Target, a bacterial RES domain-containing protein: MNLAGLRALLPGVAPRTNTWYRIIDARFTSEIDEIAHTVLYSWRYNPKGEFGVLYLALSADCAYRERLRQAHGRAEDLPPLCVGTFKVRLTKCLDLTSPPVCAKLGIAASRLLSTNDFSVAQSIAREARRVGFEAIVAPSAVGDDCRNLVVFKDKLLPPSRCICDPESIQSYP

Starting design, a 70-residue helical minibinder: LRFSDLTPDEQRAARELRRLLRAHLAAGGDDDLRDQILALGDANPRAWRVVKSEASRIIREEARKKEAAQ

Predicted starting complex, target first:
């Protein structure tokens, strides 16, 4: 893995779409855009205790499939859920769905999808955040039709935006 | 919801939640501190909501301290 190549990939790209989705427990709808909870735990693209991220999905269905995967396919174990729509304006994204990008970094794309070892994804996120990327476009473990946008919310500078439309928040499914 | 909207008891809880969050970050992640944060936040949901809204600022401040110490 060659993380030194990350700086050469700046300024990165804009995401291909500007509308992204997040599903959250319906009890916490007012917190759908918060990152404090993510800093308490290790997630695929953030080590605990270093920084938080805002995890967005390409579609509501992709977000739901992620929650269902976390429940081991058992929809009956899921709490009531809500989905919110995020409008983004970002220019400095690291696109890890790009084979040339993965080749430049010396990473196998399969390492980004590991279910029990997040060390590669976390190392990339740490360095990408440090060198000035605003977000990562990531492959999703729930299907090749799904993507995540992993936003370093605390690193966004004007005119970049990542804003949940409060009128979009609704029960899901 | 801002800190000034909290009752005095909630403000005390919010100050303790901030302290615990900063300690968690300073330690590079600590499961005991996480559990204390969650327990205090569950008992004081408005206080925790205020501290969550401050998280980006707190994370940046703690990252600067770590960079200065290196």
């Amino acid at each position: 893995m060659n993380l030194a190549g990350l700086r050469a990939l700046l300024p990165g790209v804009a995401p291909r779409t500007n509308t992204w989705y997040r599903i959250i427990d319906a009890r916490f709808t007012s917190e759908i855009d918060e990152i404090a909870h993510t800093v308490l735990y290790s997630w695929r693209y953030n080590p605990k205790g270093e920084f938080g991220v805002l995890y967005l999905a390409l579609s509501a269905d992709c977000a739901y499939r992620e929650r269902l995967r976390q429940a081991h396919g058992r929809a009956e174990d899921l709490p009531p859920l809500c989905v919110g729509t995020f409008k983004v304006r970002l220019t400095k994204c690291l696109d890890l769905t790009s084979p040339p990008v993965c080749a430049k970094l010396g990473i196998a794309a399969s390492r980004l999808l590991s279910t029990n070892d997040f060390s590669v994804a976390q190392s990339i996120a740490r360095e990408a955040r440090r060198v000035g990327f605003e977000a990562i476009v990531a492959p999703s473990a729930v299907g090749d039709d799904c993507r995540n946008l992993v936003v370093f919310k605390d690193k966004l500078l004007p005119p970049s935006r990542c804003i949940c439309d409060p009128e979009s928040i609704q029960s899901y499914p | 919801l801002r800190f000034s909207d909290l009752t005095p008891d909630e403000q005390r809880a919010a100050r303790e939640l901030r302290r615990l969050l900063r300690a968690h970050l300073a330690a590079g992640g600590d499961d005991d501190l996480r559990d204390q944060i969650l327990a205090l936040g569950d008992a004081n949901p408005r206080a925790w909501r205020v501290v969550k809204s401050e998280a980006s600022r707190i994370i940046r401040e703690e990252a600067r301290k770590k960079e200065a110490a290196q």

The site centers on a hydrophobic patch formed by target Ile35, Ala36, Val39, Leu40 and Tyr41, bordered by the charged Glu31, Lys48 and Asp154. Binder helices 1 and 2 lie over target Leu40, Lys48 and Gly49, while helix 3 runs past target Glu31, Ala36 and Asp154. Every structure and binding effect here is computed, not measured. All mutations are in the binder, and each trial is built on and compared with the best design so far.

## Trial 1

What does Arg49→Met/Lys66→Arg do to target engagement, given that Arg49 grazes target Ser30 and Lys66 has no steady contact?

Predicted engagement is about the same, so the starting design stays. Met49 still grazes target Ser30 and Arg66 finds no partner, suggesting that neither position contributes much.

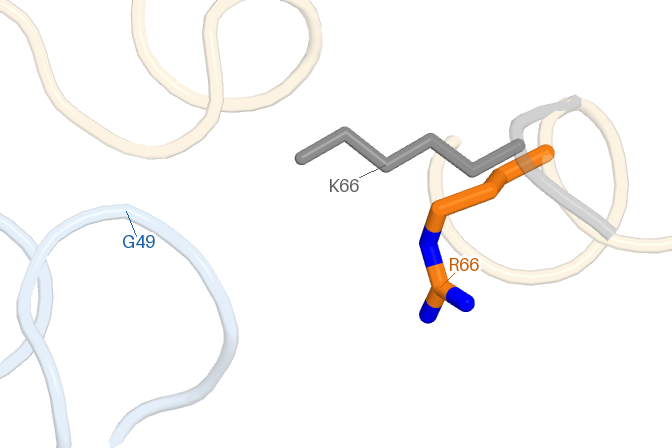
Lys66→Arg near target Gly49, with the old side chain gray, the new one orange and the target blue. In every panel, a dashed line is a polar contact in that particular model; some don't hold up in repeat predictions, and the text doesn't count them.

## Trial 2

Binder Ser53 brushes target Glu34, and Ser56 rests against target Asp154. What would you expect from Ser53→Leu/Ser56→Asn?

Expect roughly unchanged binding; neither mutation is kept. Leu53 only brushes target Glu34, Asn56 skims target Ile35 and Asp154, and binder Lys52 loses its packing against target Glu31. The larger side chains apparently add no useful contact.

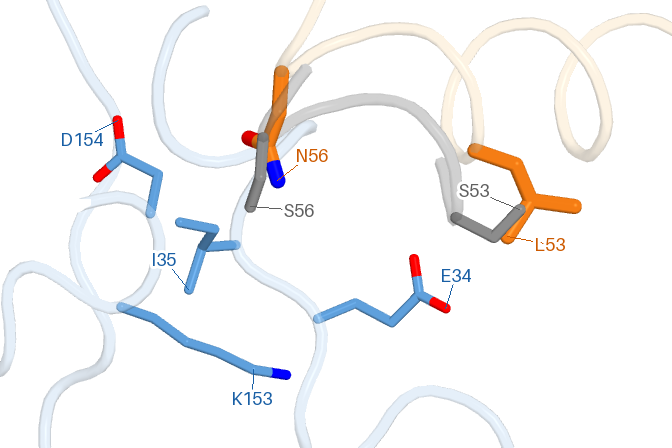
Ser53→Leu/Ser56→Asn beside target Glu34, Ile35, Lys153 and Asp154.

## Trial 3

Leu25, in binder helix 1, lies against target Gly49, and the loop residue Gly29 just reaches target Lys48 and Gly49. Does Leu25→Asn/Gly29→Lys compromise binding?

Yes, predicted binding is far weaker, and the pair is discarded. The variant cannot be placed reliably on the target. Asparagine may remove hydrophobic packing, or lysine may strain the loop and repel target Lys48.

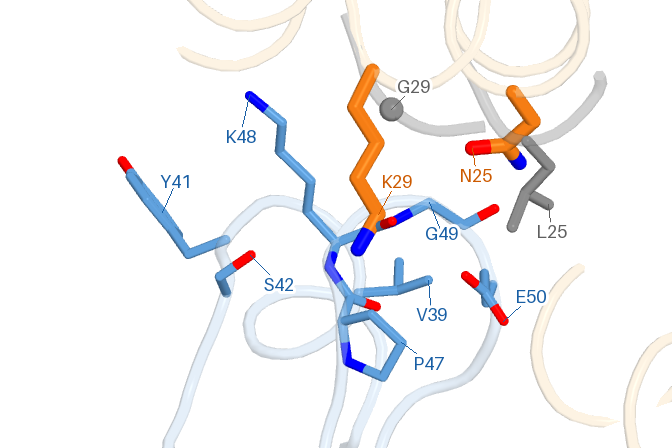
Leu25→Asn/Gly29→Lys overlaid on the earlier pose, near target Val39, Lys48, Gly49 and Glu50.

## Trial 4

In binder helix 3, Ile59 nestles against target Ile35 and Val39, while Arg60 grazes target Asp154. How does Ile59→Lys/Arg60→Tyr affect engagement?

Much weaker engagement is predicted, and the pair is dropped. No dependable bound structure emerges. Placing a charged lysine against hydrophobic side chains is a plausible cause, although this trial cannot separate the mutations.

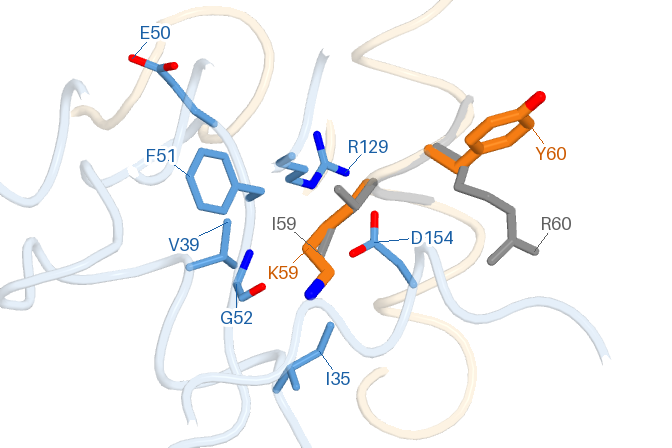
Ile59→Lys/Arg60→Tyr overlaid on the earlier pose, near target Ile35, Val39, Phe51 and Asp154.

## Trial 5

In binder helix 2, Arg34 covers target Leu40 and Tyr41, and Leu38 also meets target Leu40. What would you expect from Arg34→Glu/Leu38→Arg?

Expect weaker binding, so the starting design stays. Glu34 forms a salt bridge with target Lys48, Arg38 hydrogen-bonds to target Tyr41, and both lean on that tyrosine. However, both positions and binder His24 lose their packing against target Leu40, and binder Leu25 leaves target Gly49. The new polar contacts apparently do not repay the lost hydrophobic ones.

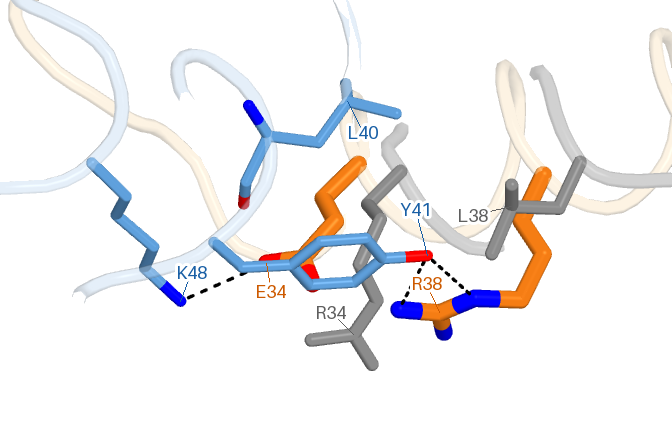
Arg34→Glu/Leu38→Arg with target Leu40, Tyr41 and Lys48.

## Trial 6

His24, in binder helix 1, hydrogen-bonds to the backbone of target Val39 and contacts target Leu40 and Gly49. Binder Leu38 also sits against that leucine. Does His24→Phe/Leu38→Ile compromise binding?

No, it strengthens predicted binding, and both mutations carry forward. Phe24 fits against target Val39, Leu40, Lys48 and Gly49, while Ile38 only brushes target Leu40 and Tyr41. Target Lys48 gains a hydrogen bond with the binder backbone at Gly29, though it also lies near the like charge of binder Arg34. The nonpolar ring may more than replace histidine's hydrogen bond, but neither mutation is tested alone.

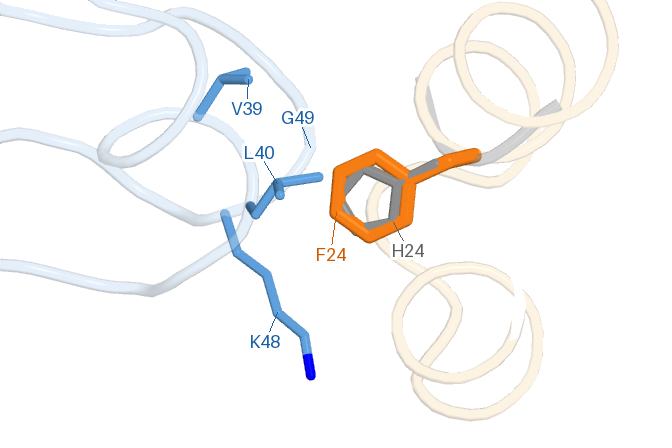
His24→Phe with target Val39, Leu40, Lys48 and Gly49.

## Trial 7

Binder Leu1 has no lasting target contact, and Ser53 lightly touches target Glu34. What follows for engagement from Leu1→Met/Ser53→Lys?

Little change is predicted, and the pair is not kept. Met1 remains free, while Lys53 settles against target Glu34. No salt bridge appears despite the opposite charges, which may explain the lack of benefit.

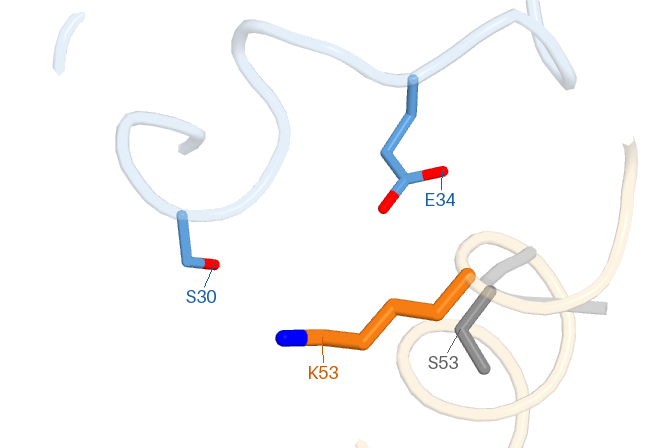
Ser53→Lys beside target Ser30 and Glu34.

## Trial 8

In the best design so far, Arg60 lies against target Asp154. What would you expect from Arg60→Tyr alone?

Expect about the same binding, so arginine stays. Tyr60 contacts target Asp154 and Lys155. Since tyrosine is tolerated here, Ile59→Lys becomes the likelier cause of the loss in trial 4.

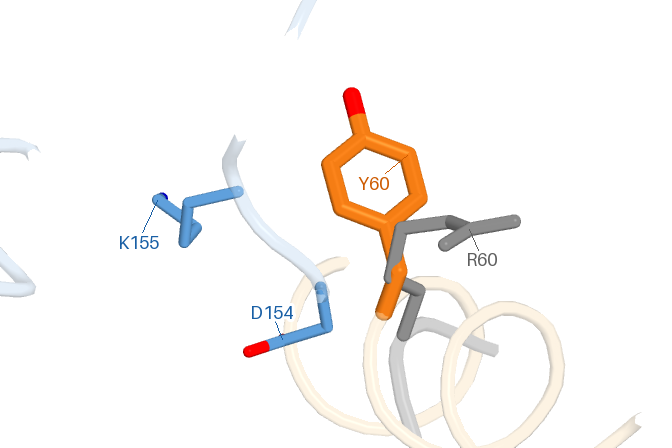
Arg60→Tyr with target Asp154 and Lys155.

## Trial 9

Lys52, in binder helix 3, touches target Ala36 and forms a salt bridge with target Glu31. Does Lys52→Arg compromise binding?

It does not: modelled binding improves, and Arg52 is adopted. It keeps those contacts and adds a salt bridge with target Glu34. Binder Trp48 gains packing against target Ala36, though the Gly29 hydrogen bond disappears. Arginine's broad charged group probably helps by spanning the neighboring glutamates.

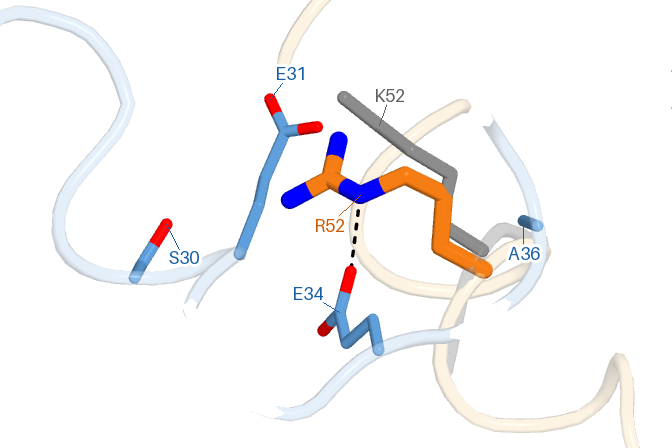
Lys52→Arg with target Ser30, Glu31, Glu34 and Ala36.

## Trial 10

Binder Arg34 lies over target Leu40 and Tyr41, near target Lys48, while Arg52 bridges target Glu31 and Glu34. What does Arg34→Val/Arg52→Lys do to engagement?

Computed engagement falls sharply, so both arginines stay. Val34 reaches only target Tyr41, Lys52 loses target Glu34, and binder Trp48 comes off target Ala36. The drop seems larger than undoing trial 9 would explain, suggesting that covering target Leu40 matters more than relieving the nearby charge repulsion.

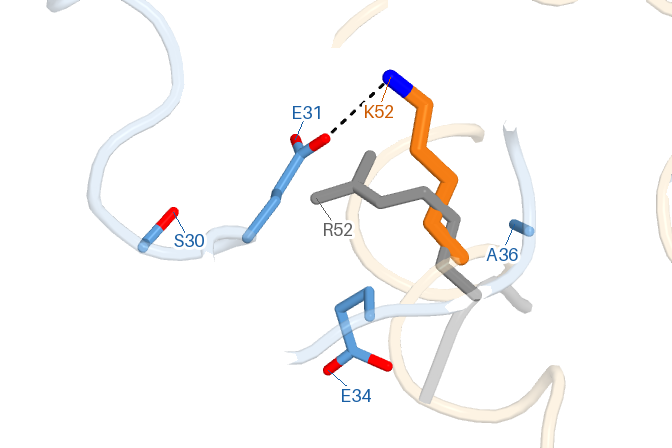
Arg52→Lys with target Ser30, Glu31, Glu34 and Ala36.

## Trial 11

Binder Gly29 skims target Lys48 and Gly49, and Trp48, in helix 3, rests on target Ala36 and Leu40. What would you expect from Gly29→Asn/Trp48→Val?

Expect far weaker binding; the pair is discarded. The bound arrangement is too uncertain to read contacts from. Valine may be too small to replace the indole ring, or the loop may need glycine's flexibility.

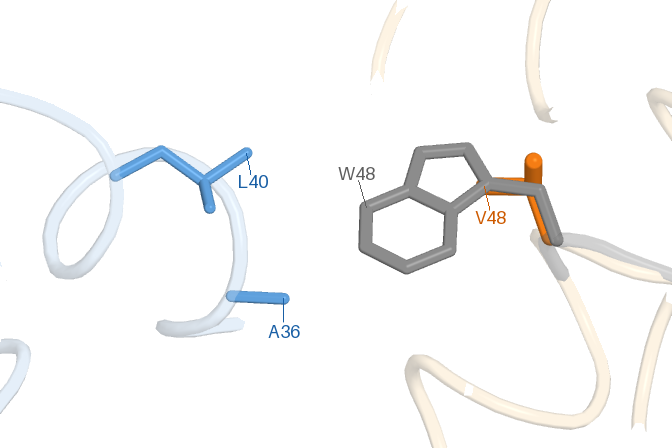
Trp48→Val overlaid on the earlier pose, with target Ala36 and Leu40.

## Trial 12

Binder Arg49 grazes target Ser30, and Ser56 sits against target Asp154. Does Arg49→Tyr/Ser56→His compromise binding?

Yes, predicted binding is weaker, and neither is kept. Tyr49 has no steady partner, while His56 meets target Ile35 and Asp154. Binder Arg60 loses target Asp154, but Phe24 and Gly29 pick up contacts with target Lys48. These mixed changes do not clearly explain the loss.

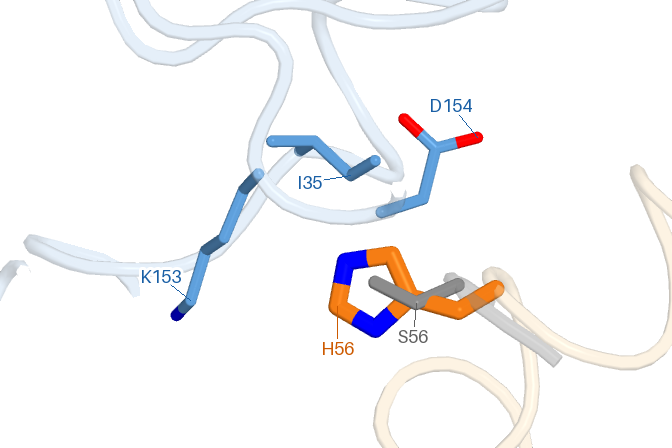
Ser56→His with target Ile35, Lys153 and Asp154.

## Trial 13

How does Ser56→Pro, replacing the same serine beside target Asp154, affect engagement?

Predicted engagement hardly changes, so serine stays. Pro56 contacts target Ile35 and Asp154, and binder Phe24 and Gly29 again engage target Lys48. The extra contact may offset proline's usual cost within a helix.

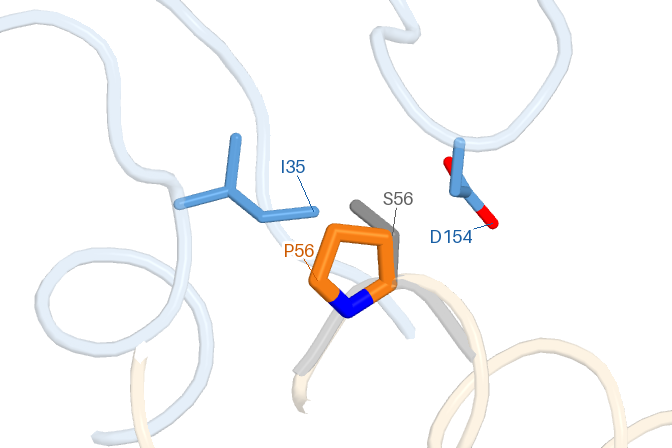
Ser56→Pro with target Ile35 and Asp154.

## Trial 14

Binder Leu25 covers target Gly49, while Arg49 just reaches target Ser30. What would you expect from Leu25→Lys/Arg49→Val?

Expect a large loss of binding, and the pair is dropped. The variant has no reliable placement. As in trial 3, a polar residue replaces Leu25, which hints that this position needs a hydrophobic side chain, though both trials include another mutation.

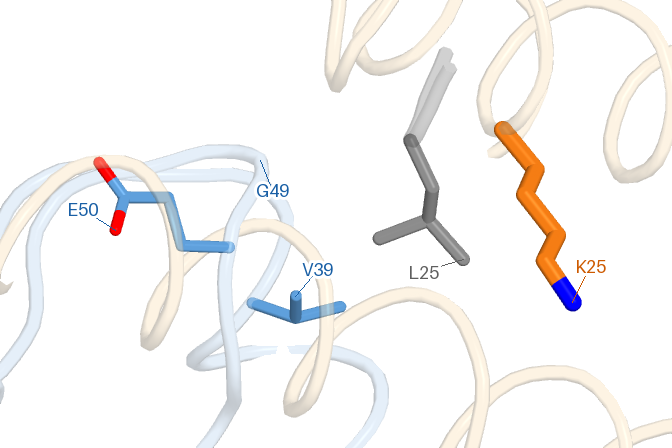
Leu25→Lys overlaid on the earlier pose, near target Val39, Gly49 and Glu50.

## Trial 15

In binder helix 3, Val51 has no steady target contact, while Arg52 touches target Ala36 and forms salt bridges with target Glu31 and Glu34. Does Val51→Phe/Arg52→Ala compromise binding?

No, predicted binding strengthens, and both are kept. Phe51 grazes target Ala36, and Ala52 rests against target Glu34 with the salt bridges gone. Elsewhere, binder Phe24 and Gly29 engage target Lys48, Leu25 gains target Glu50, and Arg60 loses target Asp154. The local contacts do not explain the gain; the pair may subtly reseat the helices.

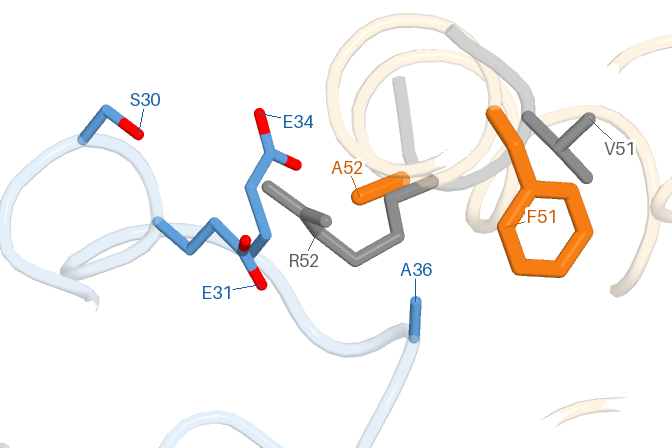
Val51→Phe/Arg52→Ala with target Ser30, Glu31, Glu34 and Ala36.

## What the target wants

The best design overall: LRFSDLTPDEQRAARELRRLLRAFLAAGGDDDLRDQIIALGDANPRAWRVFASEASRIIREEARKKEAAQ

It carries His24→Phe/Leu38→Ile/Val51→Phe/Lys52→Ala, has a confidently modelled interface, and is predicted to bind far better than the starting design.

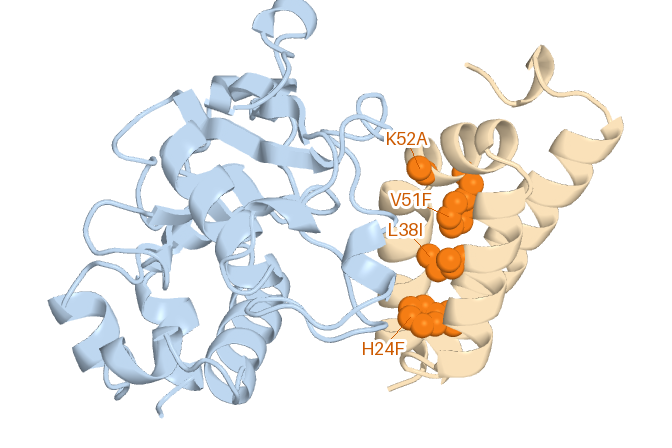
The final complex, with the target pale blue, the binder pale orange and the side chains that differ from the start as orange spheres.

The predictions favor broad nonpolar coverage of the central patch. Binder Phe24, Ile37, Ile38 and the long side chain of Arg34 surround target Leu40. Binder Trp48 and Ala55 cover target Ala36, Leu25 lies on target Gly49 and Glu50, and Ile59 meets target Ile35, Val39 and Phe51.

At the rim, the favored design holds target Lys48 with binder Asp31 and the backbone of Gly29, and hydrogen-bonds Trp48 to target Glu31. At binder position 52, arginine does better than lysine, yet alanine paired with Phe51 does better still, so salt bridges there appear dispensable. Binder positions 1, 53, 60 and 66 tolerate change without gain, while 49 and 56 give mixed results.

The predictions argue against polar or charged residues at binder positions 25 and 59, replacing Gly29, shrinking Arg34 or Trp48, and trading coverage of target Leu40 for polar contacts. Each of these cautions is inferred from paired mutations.